User: How does this starting nanobody sit on its target, the toxin RelE?

Target: MDYKIKFLKNVTEKDLPSLPIKIESRVNKAIQERLTVDPVNLGEPLYHSFKGFRRLRVGDYRIMYCADTTKHEVTIVTIGHRDTIYEKALKVLKNHVFQ

Starting design: QVQLQESGGGLVQPGGSLRLSCAASGFNFGSSAMYWVRQAPEKGLEWVSTIFSSGGSTYYKDSVKGRFTVSRDNAKNTLYLQMNSLKPEDAAQYYCAKPSLDVVTINSIDEDKIYRGQGTQVTVSS

In silico complex, binder last:
Amino acid sequence: MDYKIKFLKNVTEKDLPSLPIKIESRVNKAIQERLTVDPVNLGEPLYHSFKGFRRLRVGDYRIMYCADTTKHEVTIVTIGHRDTIYEKALKVLKNHVFQ
Amino acid sequence: QVQLQESGGGLVQPGGSLRLSCAASGFNFGSSAMYWVRQAPEKGLEWVSTIFSSGGSTYYKDSVKGRFTVSRDNAKNTLYLQMNSLKPEDAAQYYCAKPSLDVVTINSIDEDKIYRGQGTQVTVSS
């Protein structure tokens, strides 16, 4: 029924610990309440280099993810400030085999 | 080599409490997410809780939410599960686990993608 939520290790080891505490709390709430329920409609699609990925906004921060509607899975790829998220995402995508 | 050793299980009455511990070695515990999972007889492995490396993000199966508390002491390489208001359906072998791949989950588990210890038995008798 709900989407399974998977996090890449860089998110749990680097991105989340680097967030301000209040932002981390809001991010976790958004993931649990929005991405488990409707990741396709509640996030915005991305294009070009990030085709196939989506983003969810939390204040000045962004959660980049992809959704597999067949498997009912969401994978959180990176989390970061709106000003730096795309640079971070390019590094993650270069170094990661993604299904 | 990843080593996980659970302890603290036992027999408890309904409504009682237990605190499980898991001693970890062979990997960087402080940088790893950790899980509690459980298995009742003749049932598959069931996800119970996830805690991220800092201890600031915790997630629980709905049926244990409000009753169980996961925590960690990264200085001691130890994971804990405080179980309160225990019910007969909580009876199971409880395992401490870590992800074996570059993916962490918060509401499910794939038995093939974790390392787990030997487990500790929790029995709830009326």
């Amino acid at each position: 029924m709900d989407y399974k939520i998977k996090f890449l290790k860089n998110v749990t080891e680097k991105d989340l610990p680097s967030l301000p505490i209040k932002i981390e709390s809001r991010v976790n709430k958004a993931i649990q309440e929005r991405l488990t329920v409707d990741p396709v409609n509640l996030g915005e699609p991305l294009y070009h280099s990030f085709k196939g990925f989506r983003r969810l906004r939390v204040g000045d921060y962004r959660i980049m993810y992809c959704a597999d509607t067949t498997k009912h899975e969401v994978t959180i790829v990176t989390i970061g400030h709106r000003d730096t998220i795309y640079e971070k995402a390019l590094k993650v995508l270069k170094n990661h085999v993604f299904q | 080599q990843v080593q996980l050793q659970e302890s603290g299980g036992g027999l408890v009455q309904p409504g009682g409490s237990l605190r499980l511990s898991c001693a970890a070695s062979g990997f960087n515990f402080g940088s790893s997410a950790m899980y509690w999972v459980r298995q009742a007889p003749e049932k598959g492995l069931e996800w119970v809780s996830t805690i991220f490396s800092s201890g600031g993000s915790t997630y629980y199966k709905d049926s244990v939410k409000g009753r169980f508390t996961v925590s960690r002491d990264n200085a001691k390489n130890t994971l804990y599960l405080q179980m309160n208001s225990l019910k007969p359906e909580d009876a199971a072998q409880y395992y401490c686990a870590k992800p074996s791949l570059d993916v962490v989950t918060i509401n499910s588990i794939d038995e093939d993608k974790i390392y787990r210890g030997q487990g500790t038995q929790v029995t709830v008798s009326s």

Expert: The binder's CDR3 runs alongside a target strand, with D102, V104 and I106 pairing backbone to backbone with RelE's K9, F7 and I5. In CDR2, F52 rests against target F7, T12 and L16, while S57 and Y59 hydrogen-bond to the target helix carrying E24 and N28. All structures and binding outcomes here are computed rather than measured.

User: Does the binder's N107→D mutant gain or lose affinity?

Expert: It is predicted to lose affinity. In the parent, meaning the best design so far, this CDR3 asparagine hydrogen-bonds to the backbone of target Y3 and I5. The mutant cannot be placed reliably, but a negative charge may be unwelcome beside backbone carbonyls.

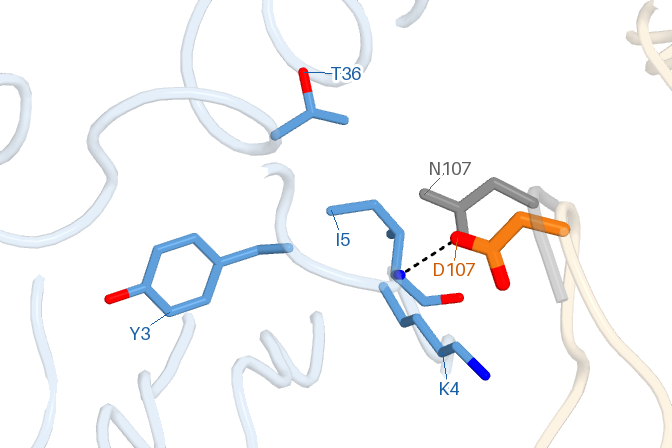
N107→D near target Y3, K4, I5 and T36, with the old side chain gray, the new one orange and target residues blue. The close-ups each come from a single predicted structure, whose polar contacts are dashed; only those that persist from model to model count as bonds in the text.

User: Does S31→G in CDR1 sacrifice binding strength?

Expert: No, predicted strength is preserved. Serine and glycine both only graze target E13, so the hydroxyl seems to contribute little.

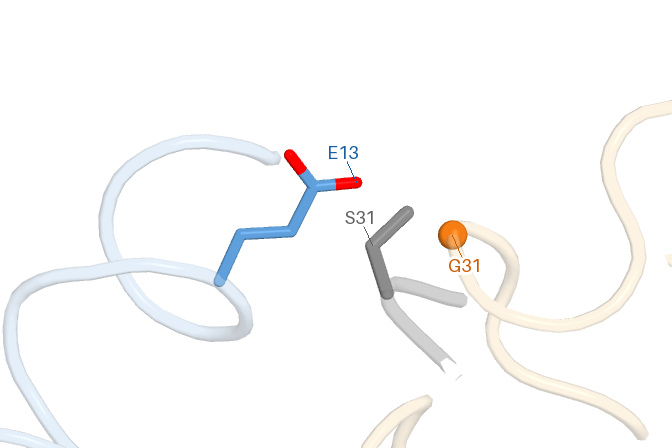
S31→G beside target E13.

User: Is the interaction likely to be reinforced by D102→E in CDR3?

Expert: No, it is expected to stay as is. Glutamate keeps the backbone hydrogen bond with target K9 but gives up the packing and salt bridge, suggesting that those are dispensable.

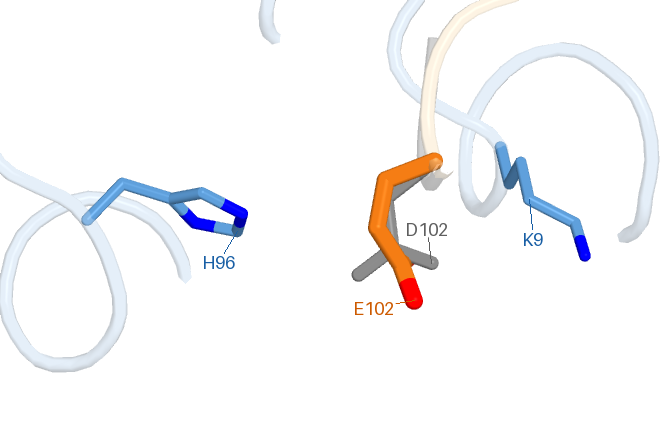
D102→E with target K9 and H96.

User: Is the binder improved by S54→D in CDR2?

Expert: It appears not; modelled binding is about the same. Serine skims target E24, whereas aspartate leans on target P17 and brings a negative charge near E24. The added contact and the repulsion may cancel.

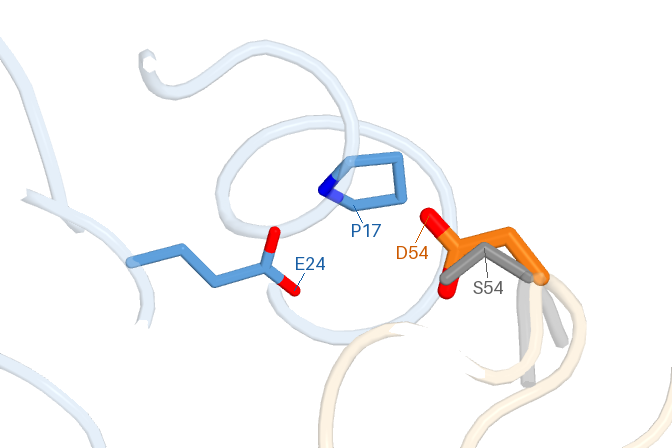
S54→D with target P17 and E24.

User: Does F52→Y gain or lose affinity compared with the parent?

Expert: It loses predicted affinity. The CDR2 phenylalanine sits against target F7, T12 and L16, and no dependable bound arrangement emerges for tyrosine. This largely nonpolar patch may lack room or a partner for the extra hydroxyl.

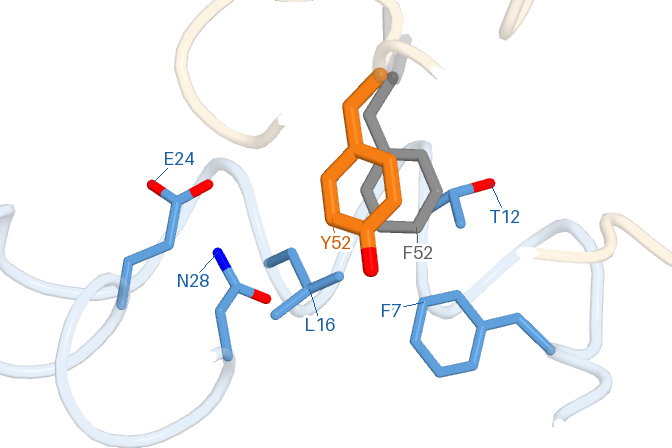
F52→Y among target F7, T12, L16, E24 and N28.

User: Does F52→R sacrifice binding strength?

Expert: Yes, the computed loss is large. The mutant's placement is uncertain, but a flexible, charged side chain is probably a poor substitute for an aromatic ring against target F7 and L16.

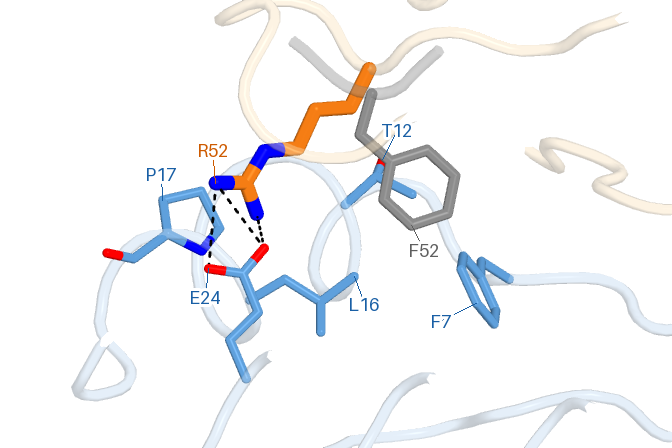
F52→R among target F7, T12, L16, P17 and E24.

User: Is L101→M in CDR3 likely to reinforce the interaction?

Expert: No, the prediction leaves it much as it is. Leucine has no lasting contact with the target, and methionine only brushes target K9. The binder's D102 loses its salt bridge to K9 and its N107 stops resting on target K4, at no evident cost.

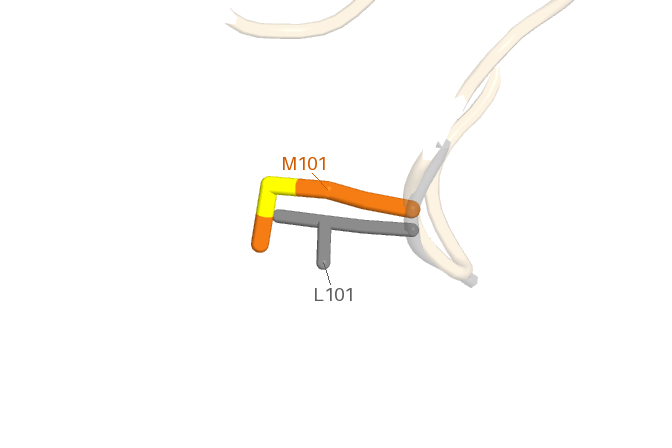
L101→M, with no target residue close enough to draw.

User: Is the binder improved by N107→Y?

Expert: It appears not; predicted binding holds level. Tyrosine trades the hydrogen bonds to the target backbone for packing against target I5 and T36. That may be compensation that a small, charged aspartate cannot offer.

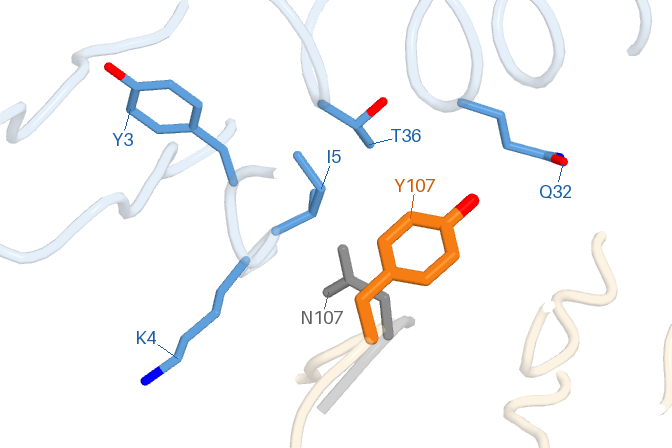
N107→Y with target Y3, K4, I5, Q32 and T36.

User: Does Y59→H in CDR2 gain or lose affinity?

Expert: Neither; computed affinity is conserved. Tyrosine hydrogen-bonds to target N28 and lies against both N28 and Q32. Histidine keeps only the packing on N28, so a smaller ring apparently suffices.

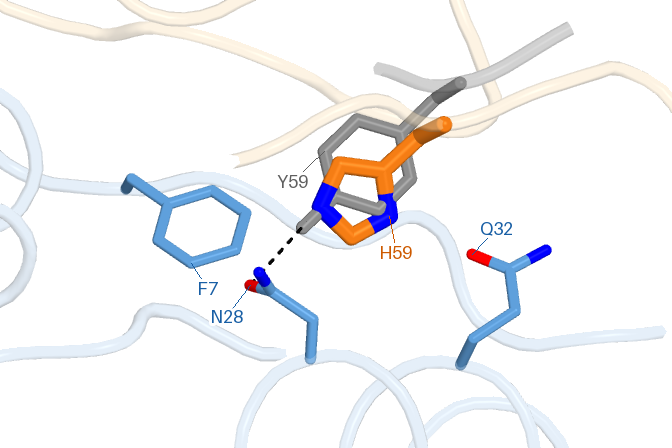
Y59→H with target F7, N28 and Q32.

User: Does T105→L in CDR3 cost binding strength?

Expert: No, modelled strength is preserved. Threonine lightly touches target I5 and K6, while leucine settles against target K4 and K6. Contact with these flexible lysines may be worth little.

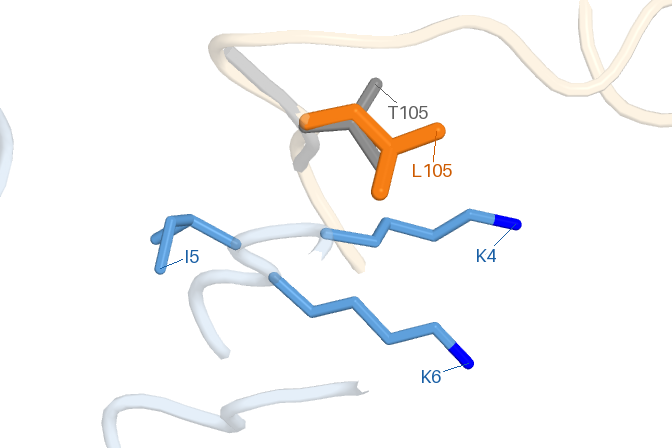
T105→L with target K4, I5 and K6.

User: Is the interaction likely to be reinforced by S108→N in CDR3?

Expert: No, it is predicted to stay about the same. Both small polar residues lie against target K4. The salt bridge from binder D102 to target K9 again disappears without apparent penalty.

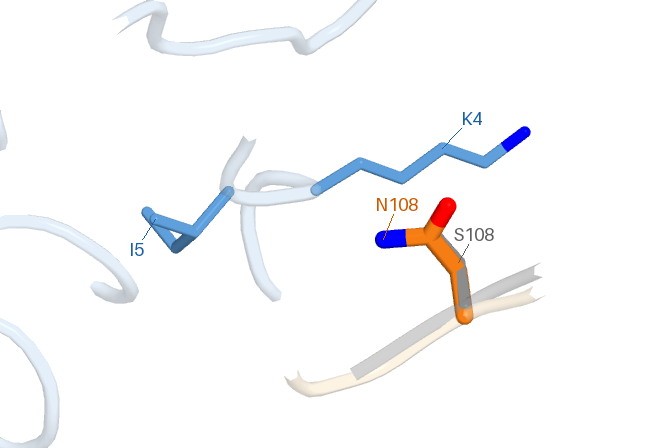
S108→N with target K4 and I5.

User: Does S31→D improve the binder?

Expert: It appears not; expected binding hardly moves. Like serine, aspartate scarcely reaches target E13, perhaps too distant for much repulsion. Binder D102 loses its salt bridge here too.

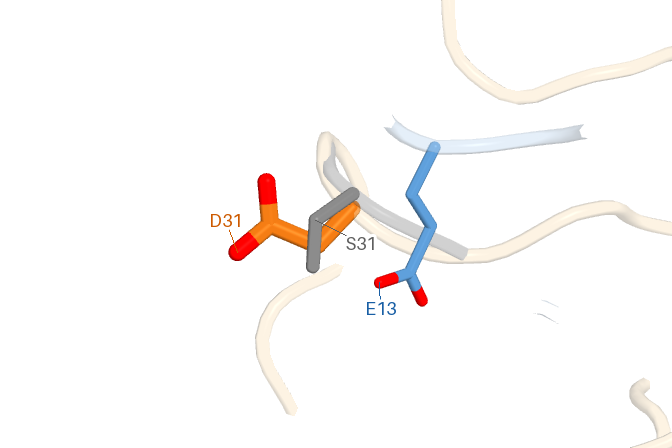
S31→D beside target E13.

User: Does I106→T in CDR3 gain or lose affinity?

Expert: It is computed to lose affinity. Isoleucine pairs with the backbone of target I5 and nestles against I5 and F7. The mutant has no trustworthy placement, but threonine, smaller and more polar, probably covers this hydrophobic surface less well.

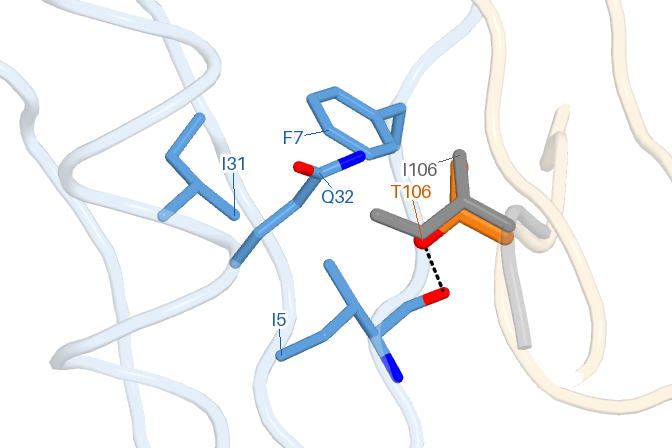
I106→T with target I5, F7, I31 and Q32.

User: Does I106→P sacrifice binding strength?

Expert: Yes, predicted strength falls sharply. How this mutant would sit is unclear. Proline lacks a backbone NH and restricts the chain, so it plausibly disrupts the pairing with target I5 as well as the packing.

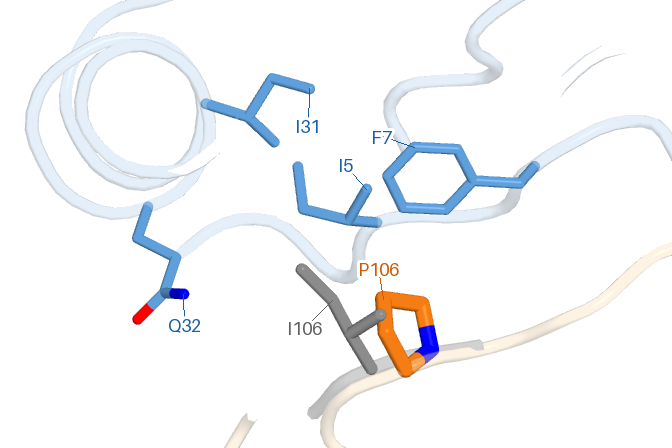
I106→P with target I5, F7, I31 and Q32.

User: Is the interaction likely to be reinforced by S54→R?

Expert: Yes, it is predicted to be reinforced, and this mutant replaces the starting design as the parent. Where serine hardly meets target E24, arginine forms a salt bridge with it. It also lies along target P17 and I21 and hydrogen-bonds to the backbone of target L16, P17 and L19. Its reach, positive charge and hydrogen-bond donors, all missing from aspartate, seem to suit this site.

Elsewhere, binder F52 gains contact with target N28. Target K9 loses its packing and salt bridge with binder D102 and now has the like charge of binder K98 nearby.

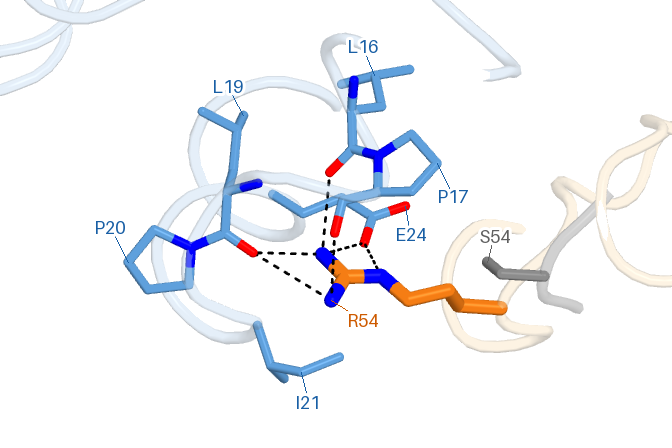
S54→R with target L16, P17, L19, P20, I21 and E24.

User: Is this parent improved by I106→L?

Expert: It appears not; modelled binding worsens. Leucine keeps the backbone pairing with target I5 and the contacts with I5 and F7, though binder N107 no longer rests on target K4. The contacts do not clearly explain the loss; isoleucine's branching may simply fit the strand better.

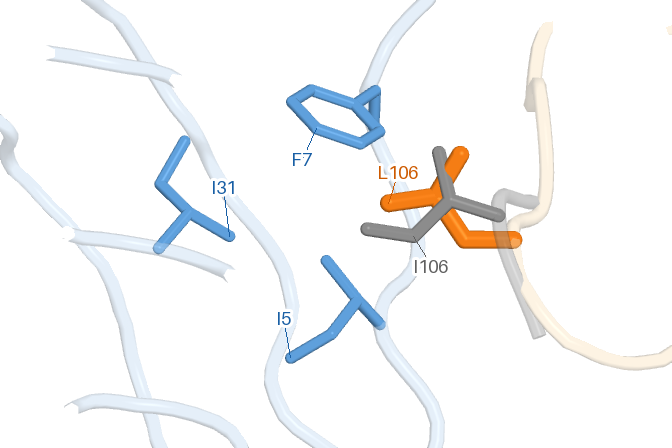
I106→L with target I5, F7 and I31.

User: Does L101→G gain or lose affinity?

Expert: It gains a great deal of predicted affinity and becomes the parent, keeping R54. Leucine only grazes target K9, whereas glycine's backbone hydrogen-bonds to it. Since methionine makes no difference in the earlier parent, shedding bulk or freeing the backbone may be what lets CDR3 settle.

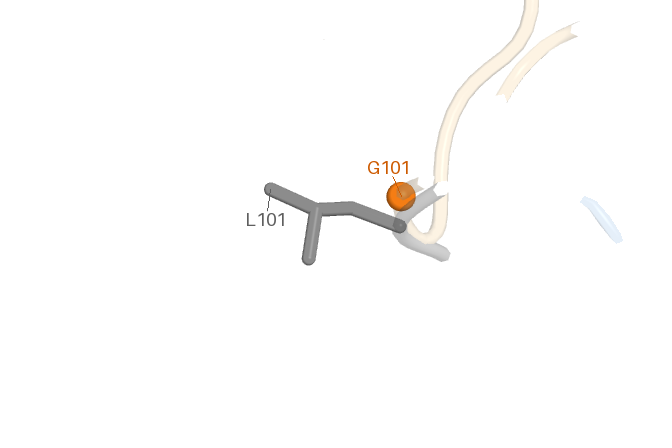
L101→G, with no target residue near enough to show.

User: Does G56→I in CDR2 sacrifice binding strength?

Expert: No, computed strength improves, and I56 joins R54 and G101 in the parent. Glycine makes no consistent contact, while isoleucine lies against target I21, E24 and S25, probably helping by covering more of the helix.

The backbone of binder T58 also gains a hydrogen bond to target Q32, and framework D62 comes near the like-charged target D2. Binder R54 loses its contact with target I21, and binder S57 its hydrogen bond to target N28.

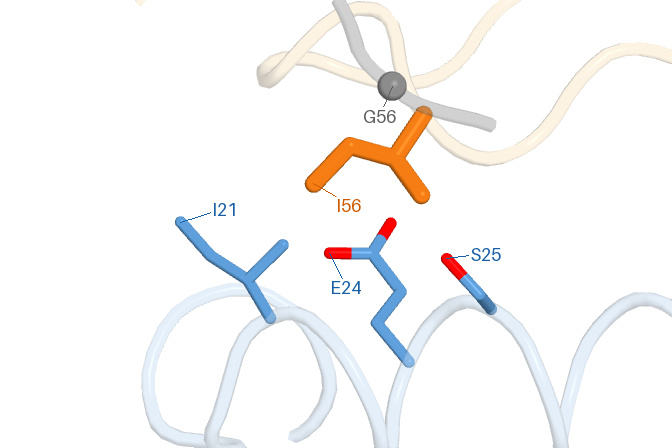
G56→I with target I21, E24 and S25.

User: Is F52→A likely to reinforce the interaction?

Expert: No, it is predicted to undermine it severely, so the parent stays. The ring's packing against target F7, T12 and L16 gives way to glancing contact with L16 and E24, probably leaving a gap. Shifts elsewhere, including a new hydrogen bond from binder S53 to the backbone of target T12, do not make up for it.

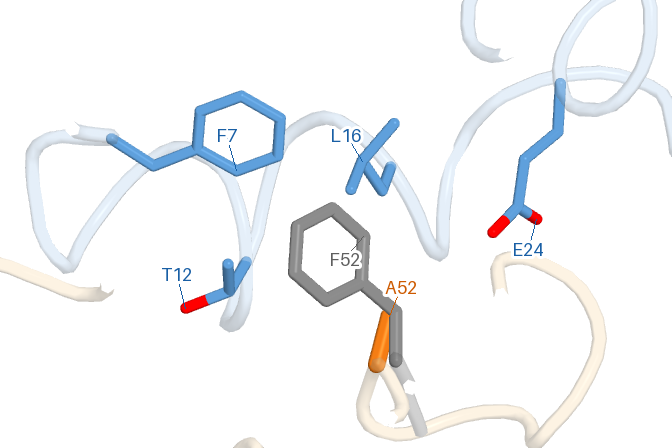
F52→A with target F7, T12, L16 and E24.

User: Which design ranks best overall?

Expert: The one combining S54→R, L101→G and G56→I. Its predicted binding is far better than the start's, and its interface is modelled with confidence.

Final design: QVQLQESGGGLVQPGGSLRLSCAASGFNFGSSAMYWVRQAPEKGLEWVSTIFSRGISTYYKDSVKGRFTVSRDNAKNTLYLQMNSLKPEDAAQYYCAKPSGDVVTINSIDEDKIYRGQGTQVTVSS

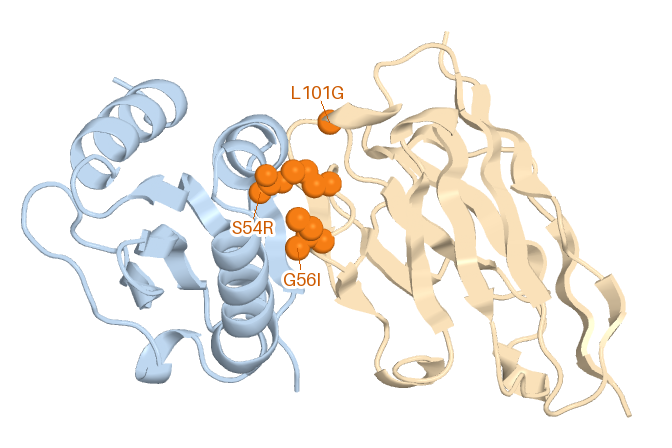
The final complex, with the target pale blue, the binder pale orange and the side chains that differ from the start as orange spheres.

User: What does this target want from a binder?

Expert: The predictions favor a CDR3 that pairs with RelE's strand through the backbone at binder positions 102, 104 and 106, supported by closely fitting hydrophobic side chains. Binder position 52 prefers phenylalanine against target F7, T12 and L16, and position 106 prefers isoleucine against target I5 and F7. They also favor arginine at binder position 54 to reach target E24 and the nearby backbone, isoleucine at 56 to cover the helix, and glycine at 101.

They argue against tyrosine, arginine or alanine at binder position 52, threonine, proline or even leucine at 106, and aspartate at 107, where neutral asparagine and tyrosine both serve. Binder positions 31, 59, 102, 105 and 108 tolerate the changes tried without gaining from them, and the salt bridge to target K9 appears optional.